# Fitting a helical minibinder to a Cse3 protein

The binder covered a surface of β-strands and neighboring loops and helices on a Cse3 family CRISPR-associated protein from Succinivibrionaceae. Nonpolar side chains lay there beside polar and charged ones.

Target sequence: MPHYLTQIQLTPEIIVKAKITDTYSIHRLVYDQFSKDTTSAESKRILPLWALSAKGAFNRIVILSCEAPQKEVMPCILKNRSSIEFPEKILNAKRCIFKITVNPTVKKEGKIVPIKDFQSVRSWFCEKGIKNGFLVESAIVNDIHADIFTDKHGYKVTINKAEVSGELQVKDQAKFRTAVFDGIGREKAFGCGLLQIIPNE

Starting binder, 77 residues: MSIEEEYPLDDIFSFILLLAKKNPEEFKKVFNYILEILDEYSDILKERVKKYLRSLAKYAGVSDELDKILKKYDEKR

All structures and binding effects described here were computed, not measured. Each design added edits to the running best, initially the starting binder, and was compared with it. Edits always name binder residues.

## Design 1: I3G, E6I, L17K

I3 rested on target I140, which E6 grazed, and L17 lay against target L5, Q7 and I84. The design scored far below the starting binder and yielded no reliable pose. Placing lysine's charge among nonpolar groups may have been costly.

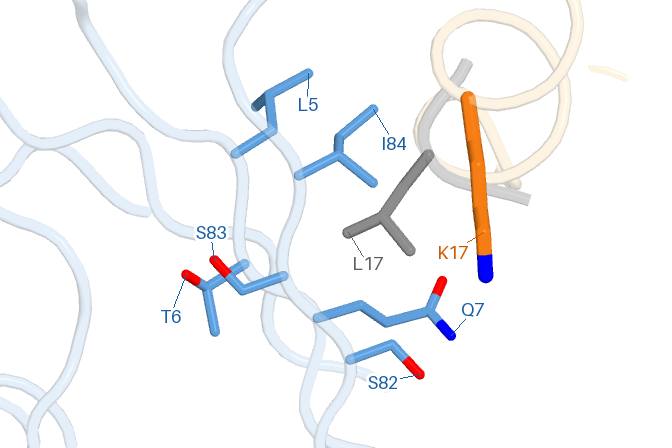
L17K beside target L5, Q7 and I84, with the old side chain gray, the new one orange and target residues blue. Only one of the repeated predictions is pictured each time, with dashes for its possible hydrogen bonds; some don't hold up in repeat predictions, and the text doesn't count them.

## Design 2: A20V, E26T, Y41S

A20 brushed target I84, while E26 and Y41 had no lasting target partners. Predicted affinity fell. The binder could not be placed with confidence, and the sparse original contacts did not explain the loss.

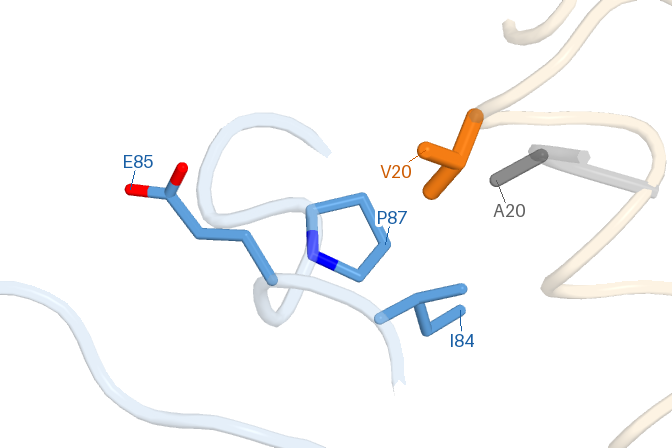
A20V near target I84, E85 and P87.

## Design 3: I3T, Y7R, L56R

I3 touched target I140, Y7 lay on target G166 and E167, and L56 met target I198. The calculation strongly disfavored the design. Its pose was uncertain, but replacing nonpolar packing groups with polar or charged ones was a plausible cause.

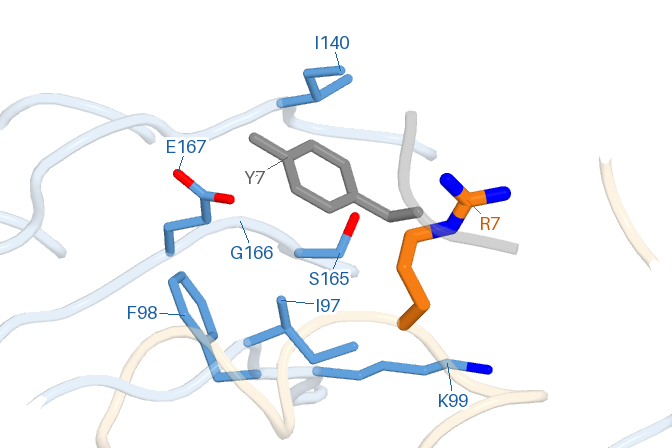
Y7R, laid onto the earlier pose, near target I97, G166 and E167.

## Design 4: S14A, K21S, Y52R

S14 hydrogen-bonded to target Q7, K21 skimmed target S82 and I84, and Y52 covered target I97. The design underperformed in silico, with no dependable pose. Losing either the hydroxyl at 14 or the ring at 52 could have mattered.

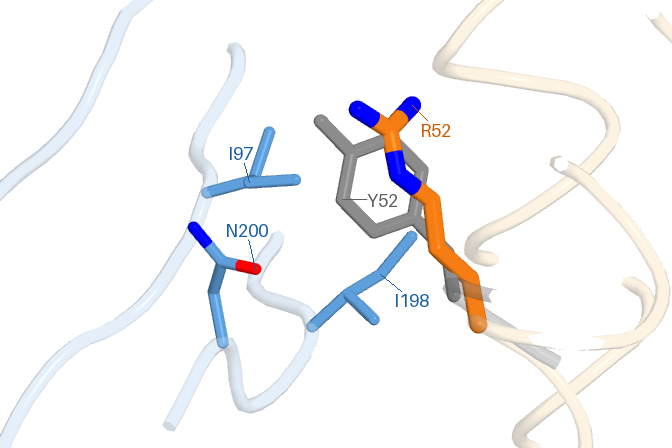
Y52R near target I97, I198 and N200.

## Design 5: L9F, K21T, K46R

L9, in the first helix, packed against target I97 and I198. K21 lay at the fringe, and K46 made no steady target contact. Predicted affinity rose sharply, and all three edits entered the running best.

F9 kept leucine's partners and added target F98, K99, Q196 and I197. T21 settled on target I84, while R46 remained unengaged. The broad aromatic ring probably filled this patch better, although no design isolated its effect.

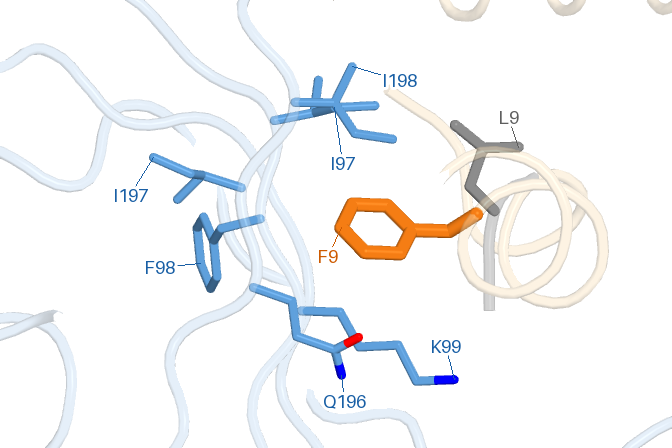
L9F among target I97, F98, K99, Q196, I197 and I198.

## Design 6: F13V, L17I, Y52W

In the running best, F13 touched target L5 and V62; L17 touched target L5, Q7, S82 and I84; and Y52 touched target I97, I198 and N200. The design scored above its parent, and these edits were carried forward.

V13 met target I198, and I17 retained target L5 and S82. W52 kept the nonpolar packing and hydrogen-bonded to target N200. Compact side chains may have seated the first helix better, or tryptophan may have supplied the gain.

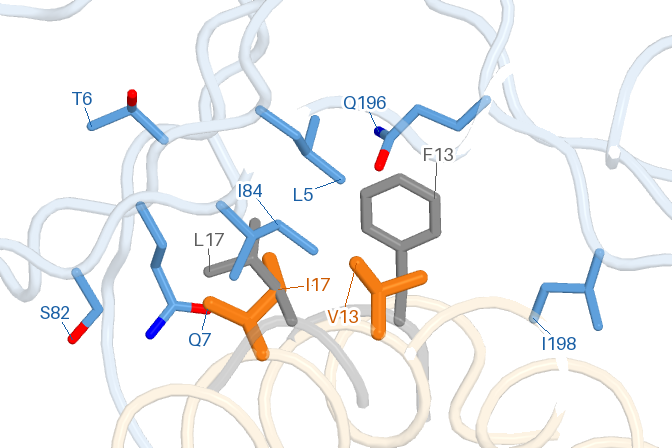
L17I and F13V with target L5, S82 and I198.

## Design 7: F9L, V13L, Y33G

F9 spanned target I97–K99 and Q196–I198, V13 met target I198, and Y33 lay on target G56 and A57. By the model, this design was less likely to bind.

The pose shifted: L9 lost target I197, L13 moved to target V62, and G33 lost its hold on the target loop. Reduced packing was a likely cause, though glycine could also have loosened the second helix.

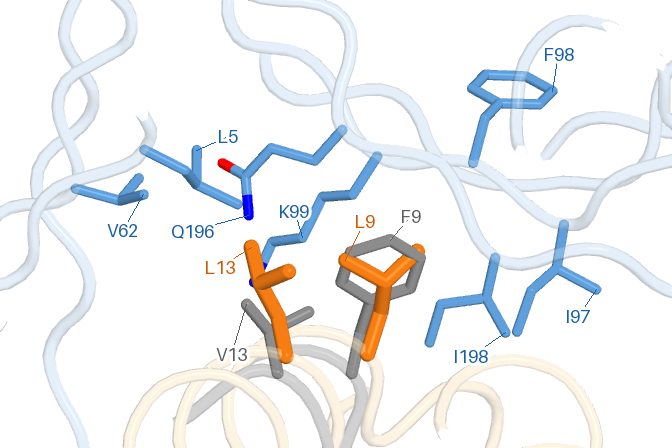
F9L and V13L near target V62, I97 and I198.

## Design 8: D10E, A20L, Y59K

D10 hydrogen-bonded to target S53 and R60 and formed a salt bridge with target K99. A20 grazed target I84, and Y59 covered target P87, K89, I90 and P199. Predicted affinity fell steeply.

E10 kept the salt bridge but exchanged the hydrogen bonds for one to target Q196, and binder S14 lost its own. L20 packed on target I84, and K59 paired with target E201. These gains apparently could not offset the disturbed polar network or the lost ring.

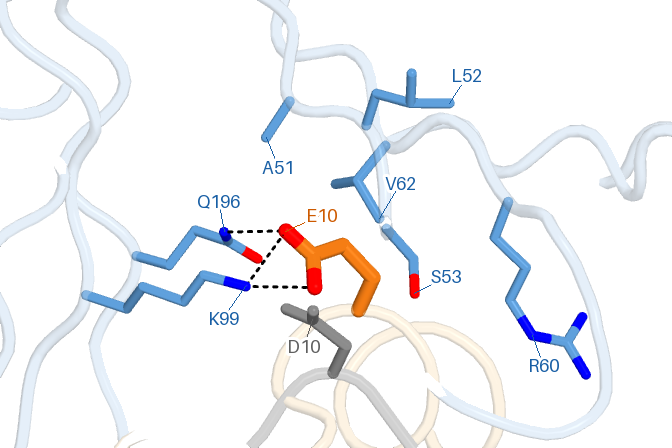
D10E among target S53, R60, K99 and Q196.

## Design 9: I3F, V13F, V30I

I3, V13 and V30 rested on target E167, I198 and F58, respectively. The design scored far below the running best.

F13 reached deep toward target L5, V62, F86 and L194, but the pose shifted, and F3 and I30 lost contact. The ring may have displaced the binder, although earlier designs had accommodated it.

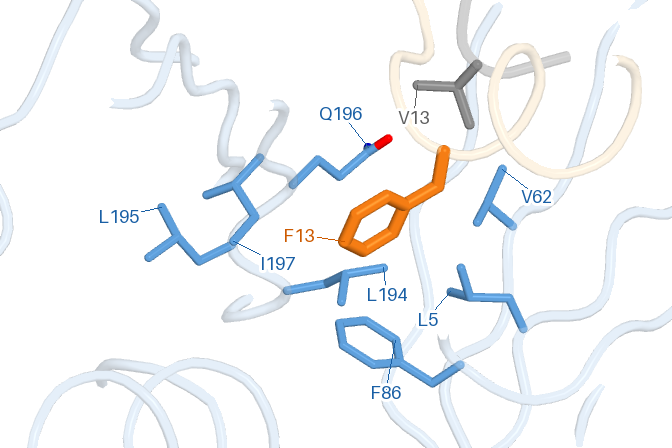
V13F near target L5, V62, F86 and L194.

## Design 10: T21S, K29E, Y41K

T21 touched target S82, K29 brushed target A57, and Y41 had no steady partner. Predicted affinity was essentially unchanged, and the running best stood.

S21 made only glancing contact, E29 hydrogen-bonded to target Q9, and K41 stayed free. These peripheral positions seemed tolerant, unless small gains and losses canceled.

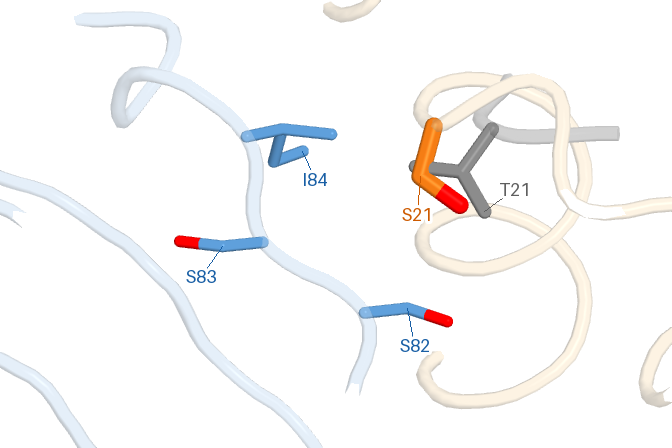
T21S beside target S82, S83 and I84.

## Design 11: S14Q, I17Y, E26T

S14 hydrogen-bonded to target Q7 and R60, I17 met target L5 and S82, and E26 skimmed target K79, N80 and S82. The design underperformed badly in silico.

Q14 retained both bonds, Y17 traded target S82 for Q7, and T26 lost contact. Binder D11 also lost its salt bridge to target R60, suggesting that the larger side chains had unsettled the helix's fit.

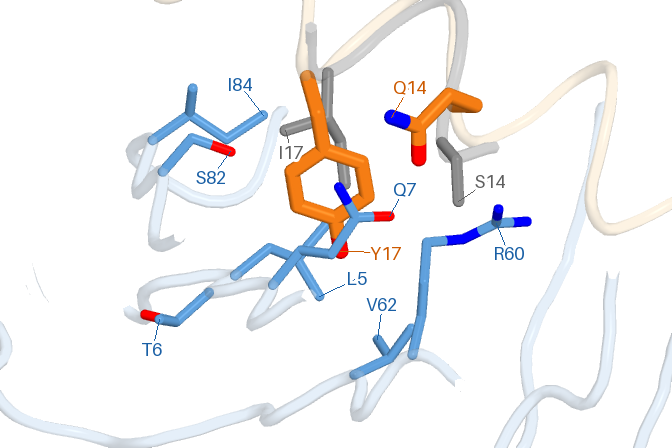
I17Y and S14Q near target L5, Q7 and R60.

## Design 12: F9H, A20E, K29I

F9 occupied the patch around target I97 and I198, while A20 and K29 lightly touched target I84 and A57, respectively. The model judged binding far less likely and gave no trustworthy pose. Histidine's smaller, polar ring probably suited the patch poorly, and glutamate beside target I84 may have added a penalty.

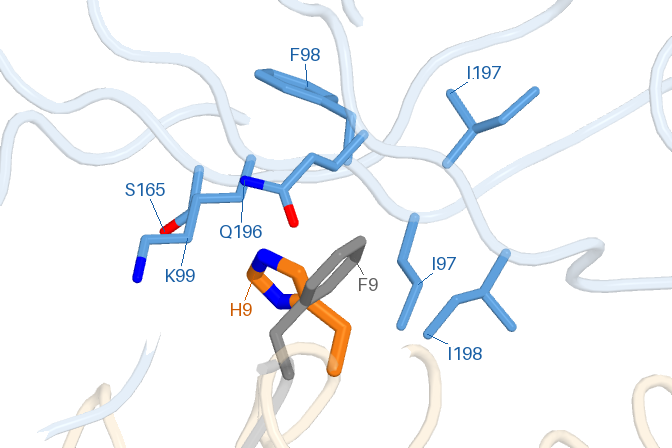
F9H among target I97, F98 and I198.

## Design 13: E6D, F9S, Y33R

E6 formed a salt bridge with target K55, F9 filled its strand patch, and Y33 covered target G56 and A57. The design was heavily disfavored by the calculation. No pose was convincing, but removing both aromatic rings likely sacrificed substantial packing.

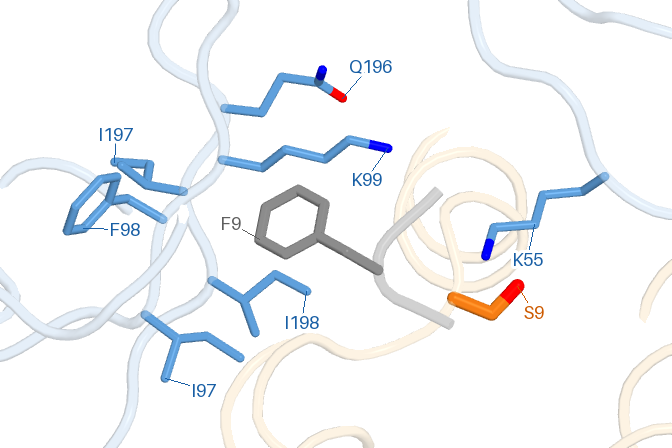
F9S near target I97, F98 and I198.

## Design 14: S2K, F9Y, S14A

S2 grazed target E167, F9 bridged the target's I97 and I198 strands, and S14 bonded to target Q7 and R60. Predicted affinity dropped sharply.

K2 found no partner, Y9 lost target I97, Q196 and I197, and A14 merely packed on target R60. A hydroxyl may have been unwelcome at 9 and missed at 14.

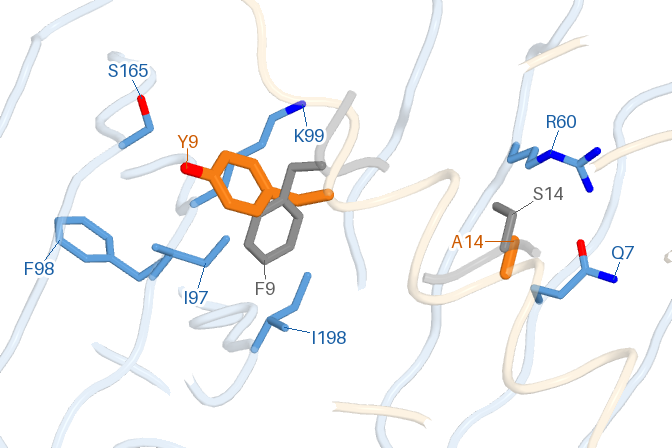
F9Y and S14A near target Q7, R60, F98 and I198.

## Design 15: Y7S, D10E, T21S

Y7 packed on target I97, D10 engaged target S53, R60 and K99, and T21 touched target S82. The design scored below the running best.

S7 and S21 made only faint contacts. E10 again kept its salt bridge but lost aspartate's hydrogen bonds, this time approaching the like-charged target E163. Its extra length may have spoiled the geometry, alongside the loss of Y7's packing.

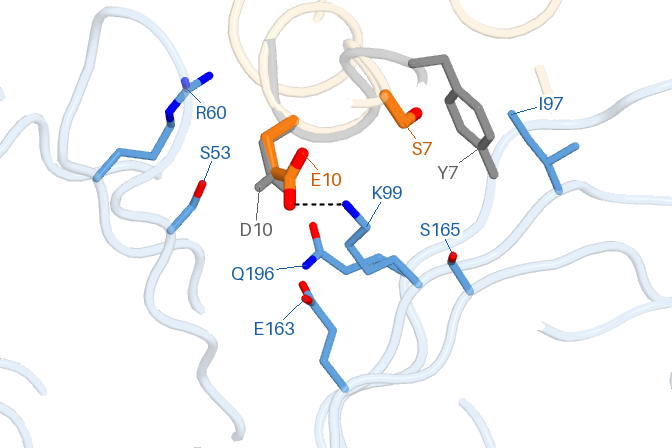
D10E and Y7S near target S53, I97, K99 and E163.

## What the predictions favored

Design 6 was the overall best, carrying L9F, F13V, L17I, K21T, K46R and Y52W. It scored far above the start and had a confidently modeled interface.

Final binder: MSIEEEYPFDDIVSFIILLATKNPEEFKKVFNYILEILDEYSDILRERVKKWLRSLAKYAGVSDELDKILKKYDEKR

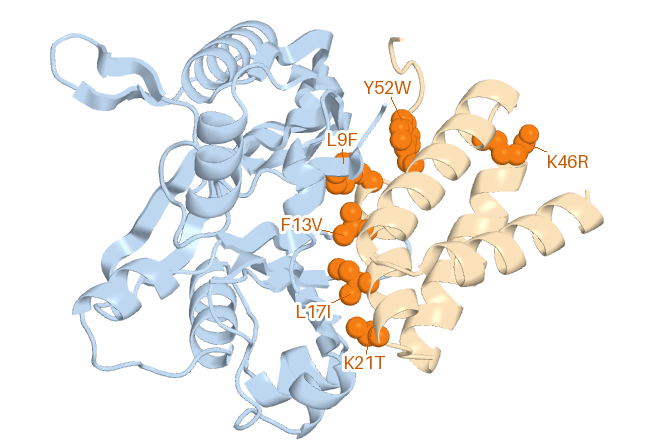
The final complex, with the target pale blue, the binder pale orange and changed side chains as orange spheres.

Because edits came in groups, individual preferences remained inferences. The predictions favored phenylalanine at binder position 9, with I12, V13, W52 and L56 completing a nonpolar cluster around target I97 and I198. They favored short polar side chains alongside it, D10 and S14, and an acid at 11, together engaging target Q7, S53, R60 and K99. Compact I17 suited target L5, while Y33 and Y59 covered the flanks.

The calculations argued against smaller or more polar residues at 9, longer ones at 10, bulk at 13, 14 and 17, and charges in place of nonpolar packing groups. New contacts did not raise predicted affinity when established ones were lost in exchange.